# A minibinder against a DUF6318 family protein from Nocardioides

## The binding site

A single tryptophan lies among the aliphatic side chains of the binding site on this target, a DUF6318 family protein from Nocardioides. Beside that hydrophobic surface run a strand and loops rich in charged and polar residues. The structures and binding effects described here are computed rather than measured, and they may be mistaken.

Target sequence: MRASRWRRSLVAVAAAGLLGFGTSACTSGDDPPKPAPLPTESPSPTGSSSEAPPSLPADAGGSSTRAAKAFARHFVDLVNYASATGDVEAINAVASDSCRVCRGMADGIQDVYSKGGHLEGDGWRVLGTKVLSGGRENERAISLTLLVSSQRRYEKPNSEPIVSDEIRGILDIYMRSTENSWTISRLVQS

Starting binder sequence: MEVKNSPIFFKDEGAWAKVHSIEKLSDKKVLITYTNKDGEVKTRPILAAELKTALPVLAYEVFNQ

The binder has 65 residues, so residues numbered 100 and above belong to the target, and lower numbers belong to the binder unless stated otherwise. Its first strand pairs with the target through backbone hydrogen bonds from F9 to R168 and from K11 to E166, while W16, on the second strand, rests against L147 and E166 to R168. The first helix faces Q151, R153 and the loop from I162 to D165. L55, between the helices, contacts I167. On the second helix, P56 meets M105 and the tryptophan, W124, while V57 meets V101, L171 and L187.

Each step applies one or more substitutions to the working design, the best so far, and is judged against it.

## The second helix and the paired strand

Per the model, L58T probably lowers affinity for the target sharply. L58, in the second helix, lies against Q189 and hydrogen-bonds to it through the backbone, whereas the variant cannot be placed reliably. Threonine is shorter and less suited to a helix, so it may unsettle this segment. Leucine stays.

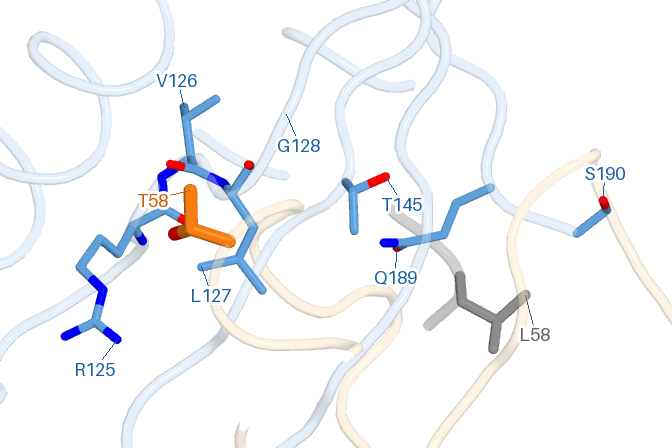
L58T laid onto the earlier pose near target T145, Q189 and S190, with the old side chain gray, the new one orange and target residues blue. Here and below, any dashes link polar atoms that lie close in one sampled model; the description keeps to bonds found in a majority of the models.

In a word, the prediction for I8L with A54Q is neutral. Position 8, in the first strand, only grazes the target with either side chain. Q54, in the first helix, reaches further than alanine, contacting V148 and Q151 and hydrogen-bonding to S164. The pose shifts, however, and L58 loses its hydrogen bond to Q189, so gains and losses may cancel. Neither substitution is kept.

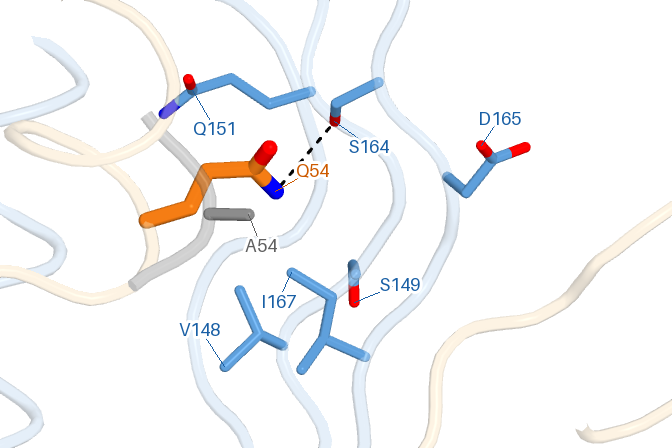
A54Q with target V148, Q151, S164 and I167.

In this model, F10Y, K11R and L58I together appear to leave the binder much worse at binding. F10 ordinarily rests on D165, and K11 adds a salt bridge to its backbone pairing with E166. These conservative changes yield no dependable complex and are discarded. Isoleucine, like threonine, branches close to the backbone and may strain the helix at 58, but its share is not isolated.

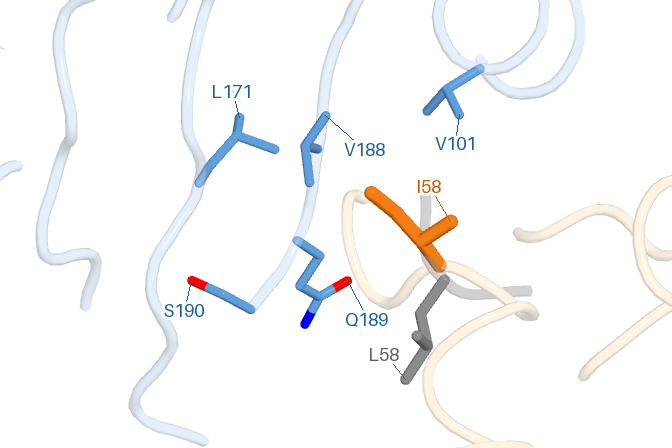
L58I with target V101, L171 and Q189.

The combination of I8T, F9I and Y60L is predicted to impair recognition severely. It removes the F9 ring from R168 and the Y60 ring from R100, V101 and G104, and the binder's position becomes uncertain. Flat rings can lie along arginine side chains, which aliphatic replacements may imitate poorly. The working design is unchanged.

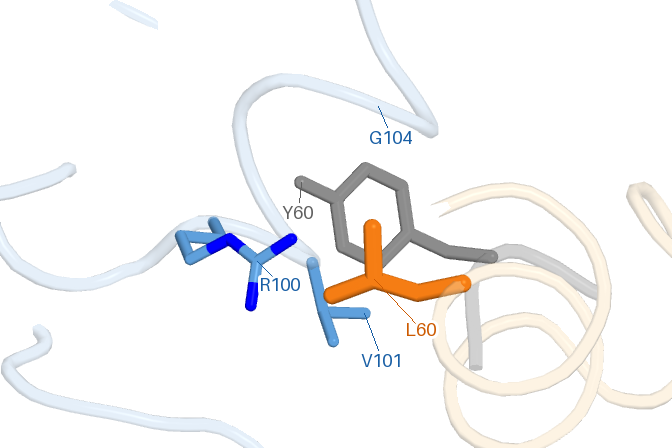
Y60L with target R100, V101 and G104.

With A49Y, E50D and Y60W applied, modelled binding is greatly reduced. In the first helix, A49 touches R153, and E50 lies along V163 and S164, close to the like-charged D165. The variant has no trustworthy pose and is dropped. Bulkier rings at 49 and 60, or aspartate's weak helix preference, could each be responsible.

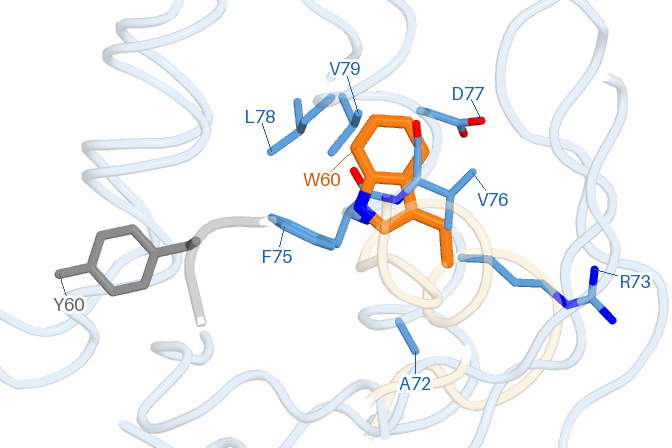
Y60W laid onto the earlier pose, with target F75, V76 and V79.

M1Q, I8G and W16R probably lower affinity, according to the model, and are rejected. M1 and I8 hardly reach the target, but W16 covers L147 and E166 to R168, and none of the replacements holds a steady contact. The pose shifts, and F9 and K11 lose their backbone pairing. Both the missing indole and a flexible glycine in the strand are plausible causes.

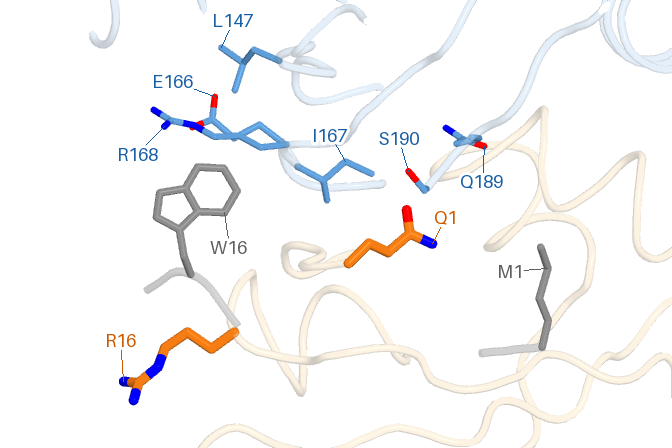
W16R and M1Q with target L147, E166, I167, R168 and Q189.

The computed verdict on F9W is much worse. F9 both pairs with R168 and leans on it, but with tryptophan there the model finds no convincing complex. Aromatic character alone seems insufficient, and the larger indole may fit poorly in this strand arrangement. Phenylalanine is retained.

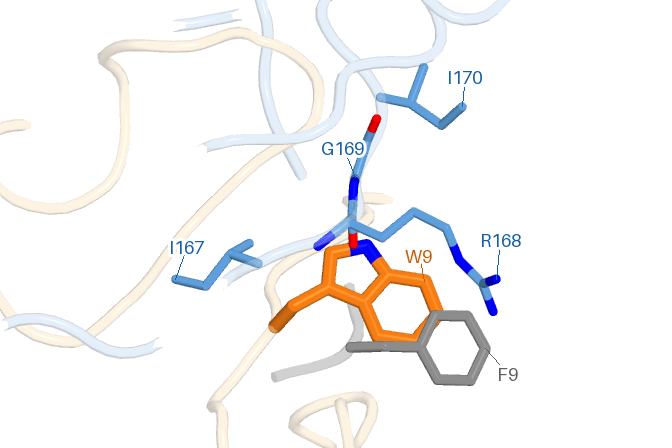
F9W laid onto the earlier pose, with target I167, R168, G169 and I170.

S6E, L47V and E61D appear, in this model, to leave a far poorer binder. S6 sits against I170, L47 in the fourth strand meets I162, and E61 in the second helix brushes V101. Placing a charge beside isoleucine or shortening the leucine could be costly, but without a reliable pose the contacts cannot say which. None is kept.

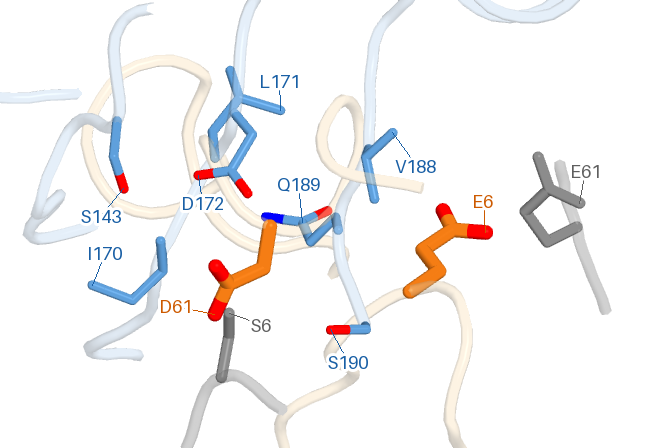
S6E and E61D laid onto the earlier pose, with target I170, D172, Q189 and S190.

## The first helix and the strand register

Per the model, T53S probably enhances recognition of the target. T53, in the first helix, contacts Q151 and R153 but hydrogen-bonds only to R153, whereas serine bonds to both. Removing the methyl group may let the hydroxyl settle between these polar side chains. A49 also exchanges R153 for I162, and L58 no longer leans on Q189. T53S enters the working design.

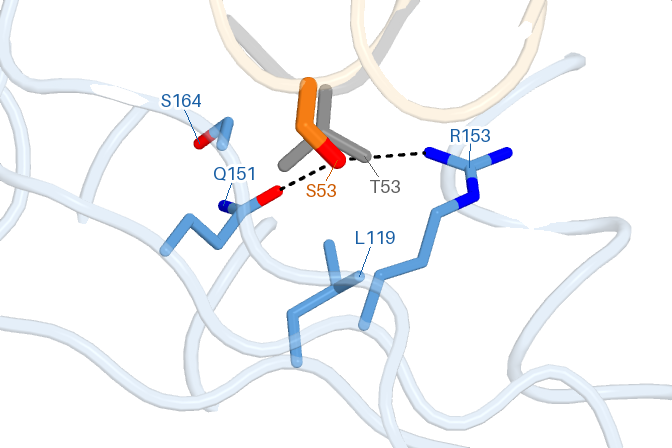
T53S with target L119, Q151, R153 and S164.

With P7E and A49K applied, predicted binding is enhanced, and both are carried forward. K49 keeps the contact with I162 and adds a salt bridge to E155. Proline lacks the amide hydrogen needed for full strand pairing and only skims the target, whereas E7 forms backbone bonds and a salt bridge with R168.

The pose shifts as the strand slips by two residues. E7 replaces F9 opposite R168, F9 replaces K11 opposite E166, and N5 makes backbone bonds to I170 and S190. Either the new register or the lysine could account for the gain.

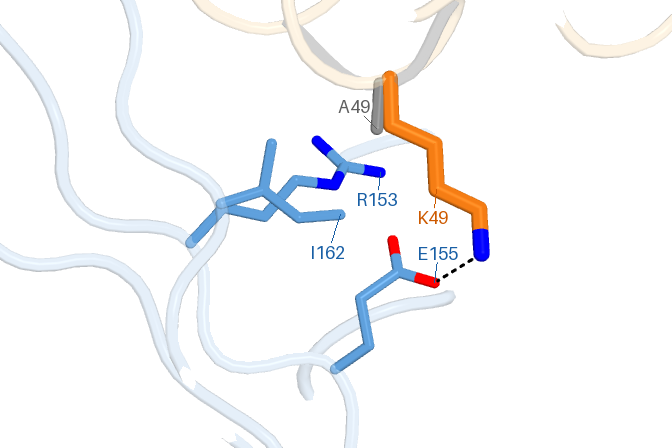
A49K with target R153, E155 and I162.

The model suggests that N5I with E7Y lowers affinity substantially. I5, just before the first strand, still touches I170 but loses asparagine's backbone pairing with it, along with a hydrogen bond to S190. Y7 retains the backbone bond to R168, gives up the salt bridge and contacts the target's P35. Fraying at this end of the pairing may explain the result, and the pair is rejected.

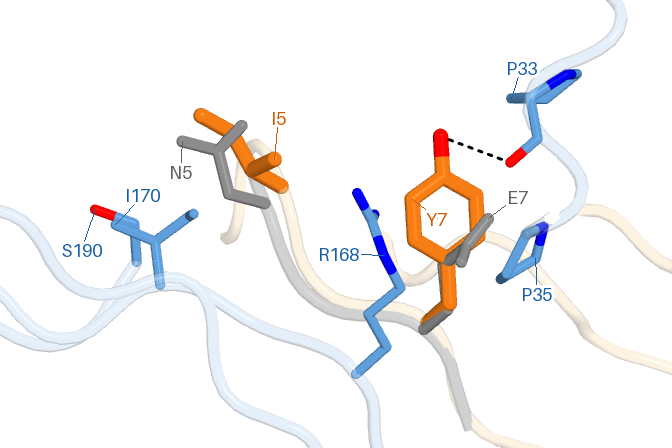
N5I and E7Y, with the old binder laid onto the new pose, beside target P35, R168, I170 and S190.

Summed up in a word, E7W, K49E and L55W are predicted to be worse. W7 keeps only the backbone bond to R168, and N5 loses hydrogen bonds to I170 and S190. E49 turns the salt bridge with E155 into an encounter between like charges. W55 preserves leucine's contacts with I167 and Q189 and adds a hydrogen bond to Q189, but any benefit seems outweighed. All three are set aside.

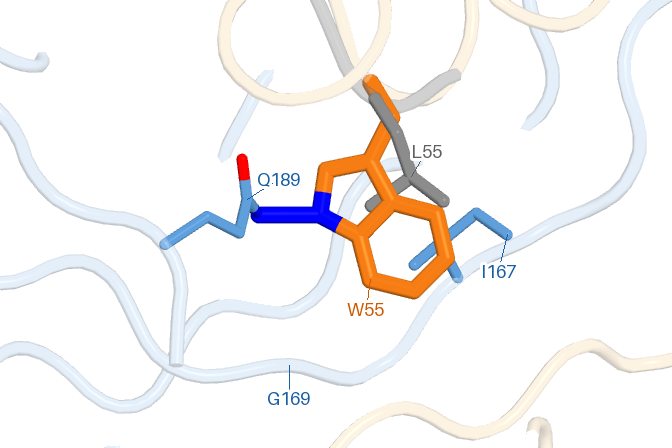
L55W with target I167, G169 and Q189.

In this model, I8V, K49R and P56V appear to weaken binding greatly. In the working design, I8 contacts D165 and I167, and P56 rests on M105 and W124. The variant cannot be positioned with confidence and is dropped. Proline suits the start of a helix, so its loss is a reasonable suspect, though it is not tested alone.

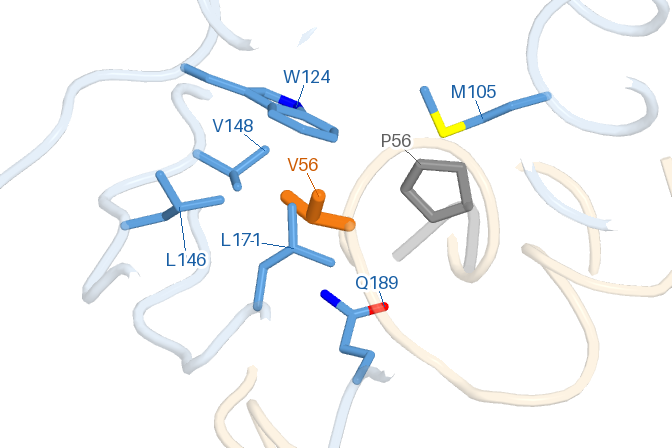
P56V laid onto the earlier pose, with target M105, W124, L146 and V148.

F9A, E50A and L58S probably impair recognition severely, per the model, and are not kept. They shrink the residue paired with E166, remove the charge near D165 and replace the leucine beside Q189. No credible complex emerges. Serine, like the other replacements at 58, favors a helix less than leucine does, but the lost ring at 9 may matter too.

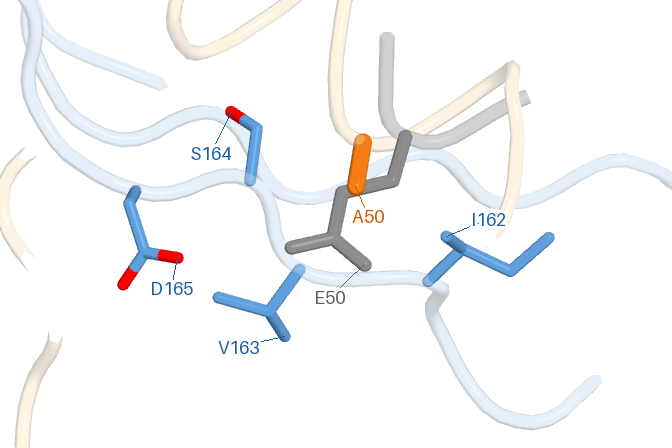
E50A laid onto the earlier pose, with target I162, V163, S164 and D165.

With E50R applied, binding is expected to be reduced. Arginine converts the like-charge approach to D165 into a salt bridge, and F10 gains contact with D165, so the contacts do not explain the decline. An apparent repulsion is not always worth repairing, and glutamate stays.

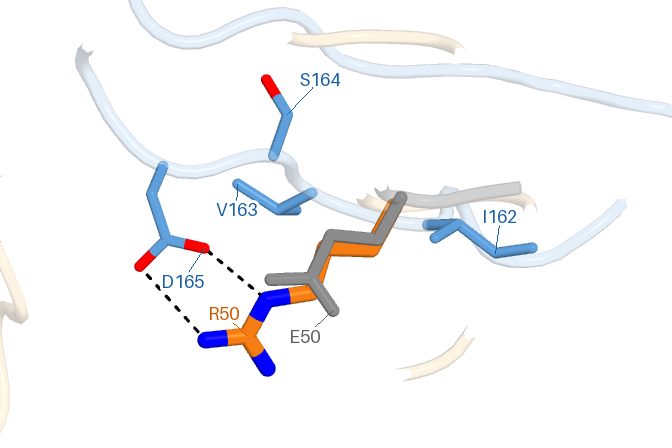
E50R with target I162, V163, S164 and D165.

## The interhelix loop and the charged contacts

Per the model, S6L, F9Y and L55Y together probably boost affinity. L6 gains a hydrophobic contact with I167 that serine lacks, and Y9 keeps the backbone pairing with E166. Y55 extends leucine's footprint on I167 and Q189 to W124 and V148, and it hydrogen-bonds to Q189. A ring with a polar tip plausibly suits this hydrophobic patch and its polar rim, although no substitution can be credited alone. N5 loosens its hold on S190, and I8 leaves I167. All three join the working design.

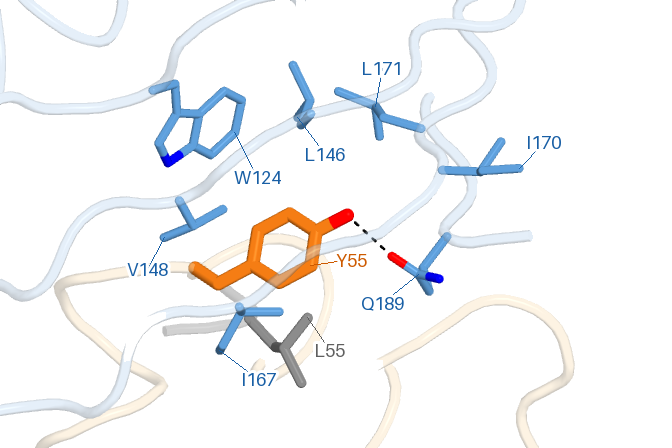
L55Y with target W124, V148, I167 and Q189.

On its own, K49R is neutral in the prediction. Arginine preserves lysine's contacts with R153, E155 and I162, including the salt bridge, and adds a backbone hydrogen bond to R153. Either long cation seems to serve, which suggests that I8V or P56V drove the earlier decline, albeit in a different background. Lysine is retained.

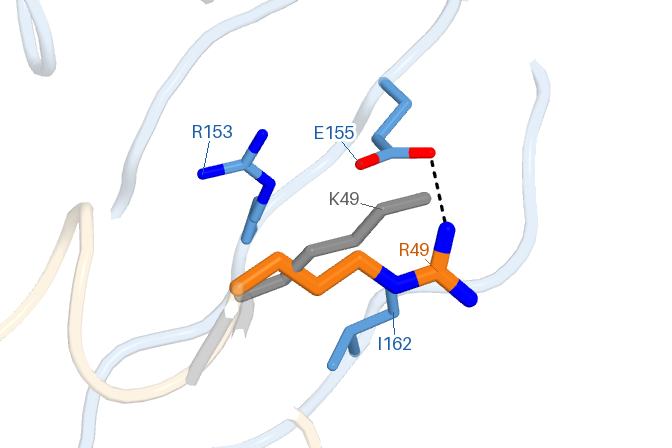
K49R with target R153, E155 and I162.

In this model, E7Q appears to leave the binder no better or worse at binding. Glutamine loses the salt bridge and side-chain contact with R168 but keeps the backbone pairing. The main chain therefore seems to matter more here than the charge. E7 remains.

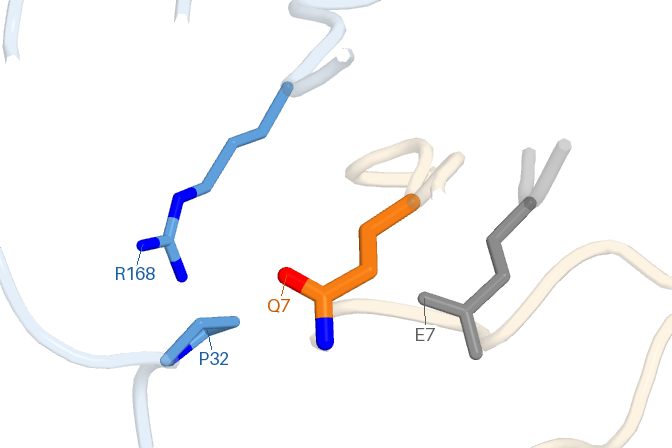
E7Q with target P32 and R168.

## The interface as a whole

The best design carries S6L, P7E, F9Y, A49K, T53S and L55Y. It is predicted to bind far better than the starting design, and its interface is modelled with confidence.

Final binder sequence: MEVKNLEIYFKDEGAWAKVHSIEKLSDKKVLITYTNKDGEVKTRPILAKELKSAYPVLAYEVFNQ

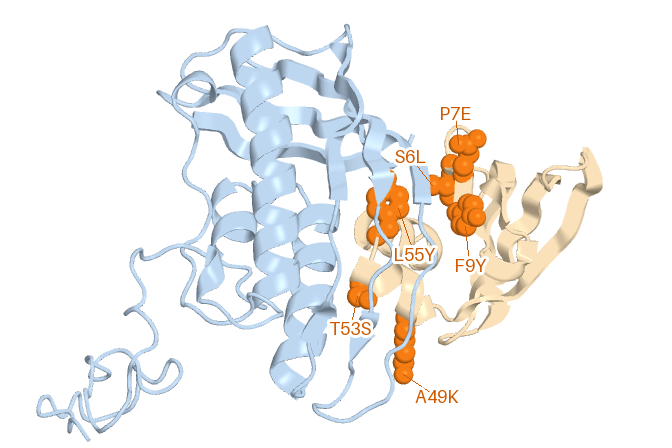
The whole final complex, with the target pale blue, the binder pale orange and the side chains that differ from the start as orange spheres.

The predictions favor a strand that pairs with the target's I170, R168 and E166 through binder positions 5, 7 and 9. The preferred design has asparagine at 5, a residue able to pair at 7, where glutamate and glutamine serve equally, and phenylalanine or tyrosine at 9. L6 and W16 provide hydrophobic cover alongside.

On the first helix, they favor a small hydroxyl at 53 for Q151 and R153, and a long positive side chain at 49 for E155 and I162. The hydrophobic surface around W124 is best served by tyrosine at 55, with P56, V57, L58 and Y60 continuing the interface across M105, L171, Q189 and V101, although several of these positions are never varied alone.

The clearest substitutions to avoid are threonine at 58, arginine at 50 and, at least in the starting register, tryptophan at 9. With less certainty, since they change only in combination, the predictions also disfavor an acid at 49, glycine in the paired strand, and the replacement of N5, W16, P56 or Y60.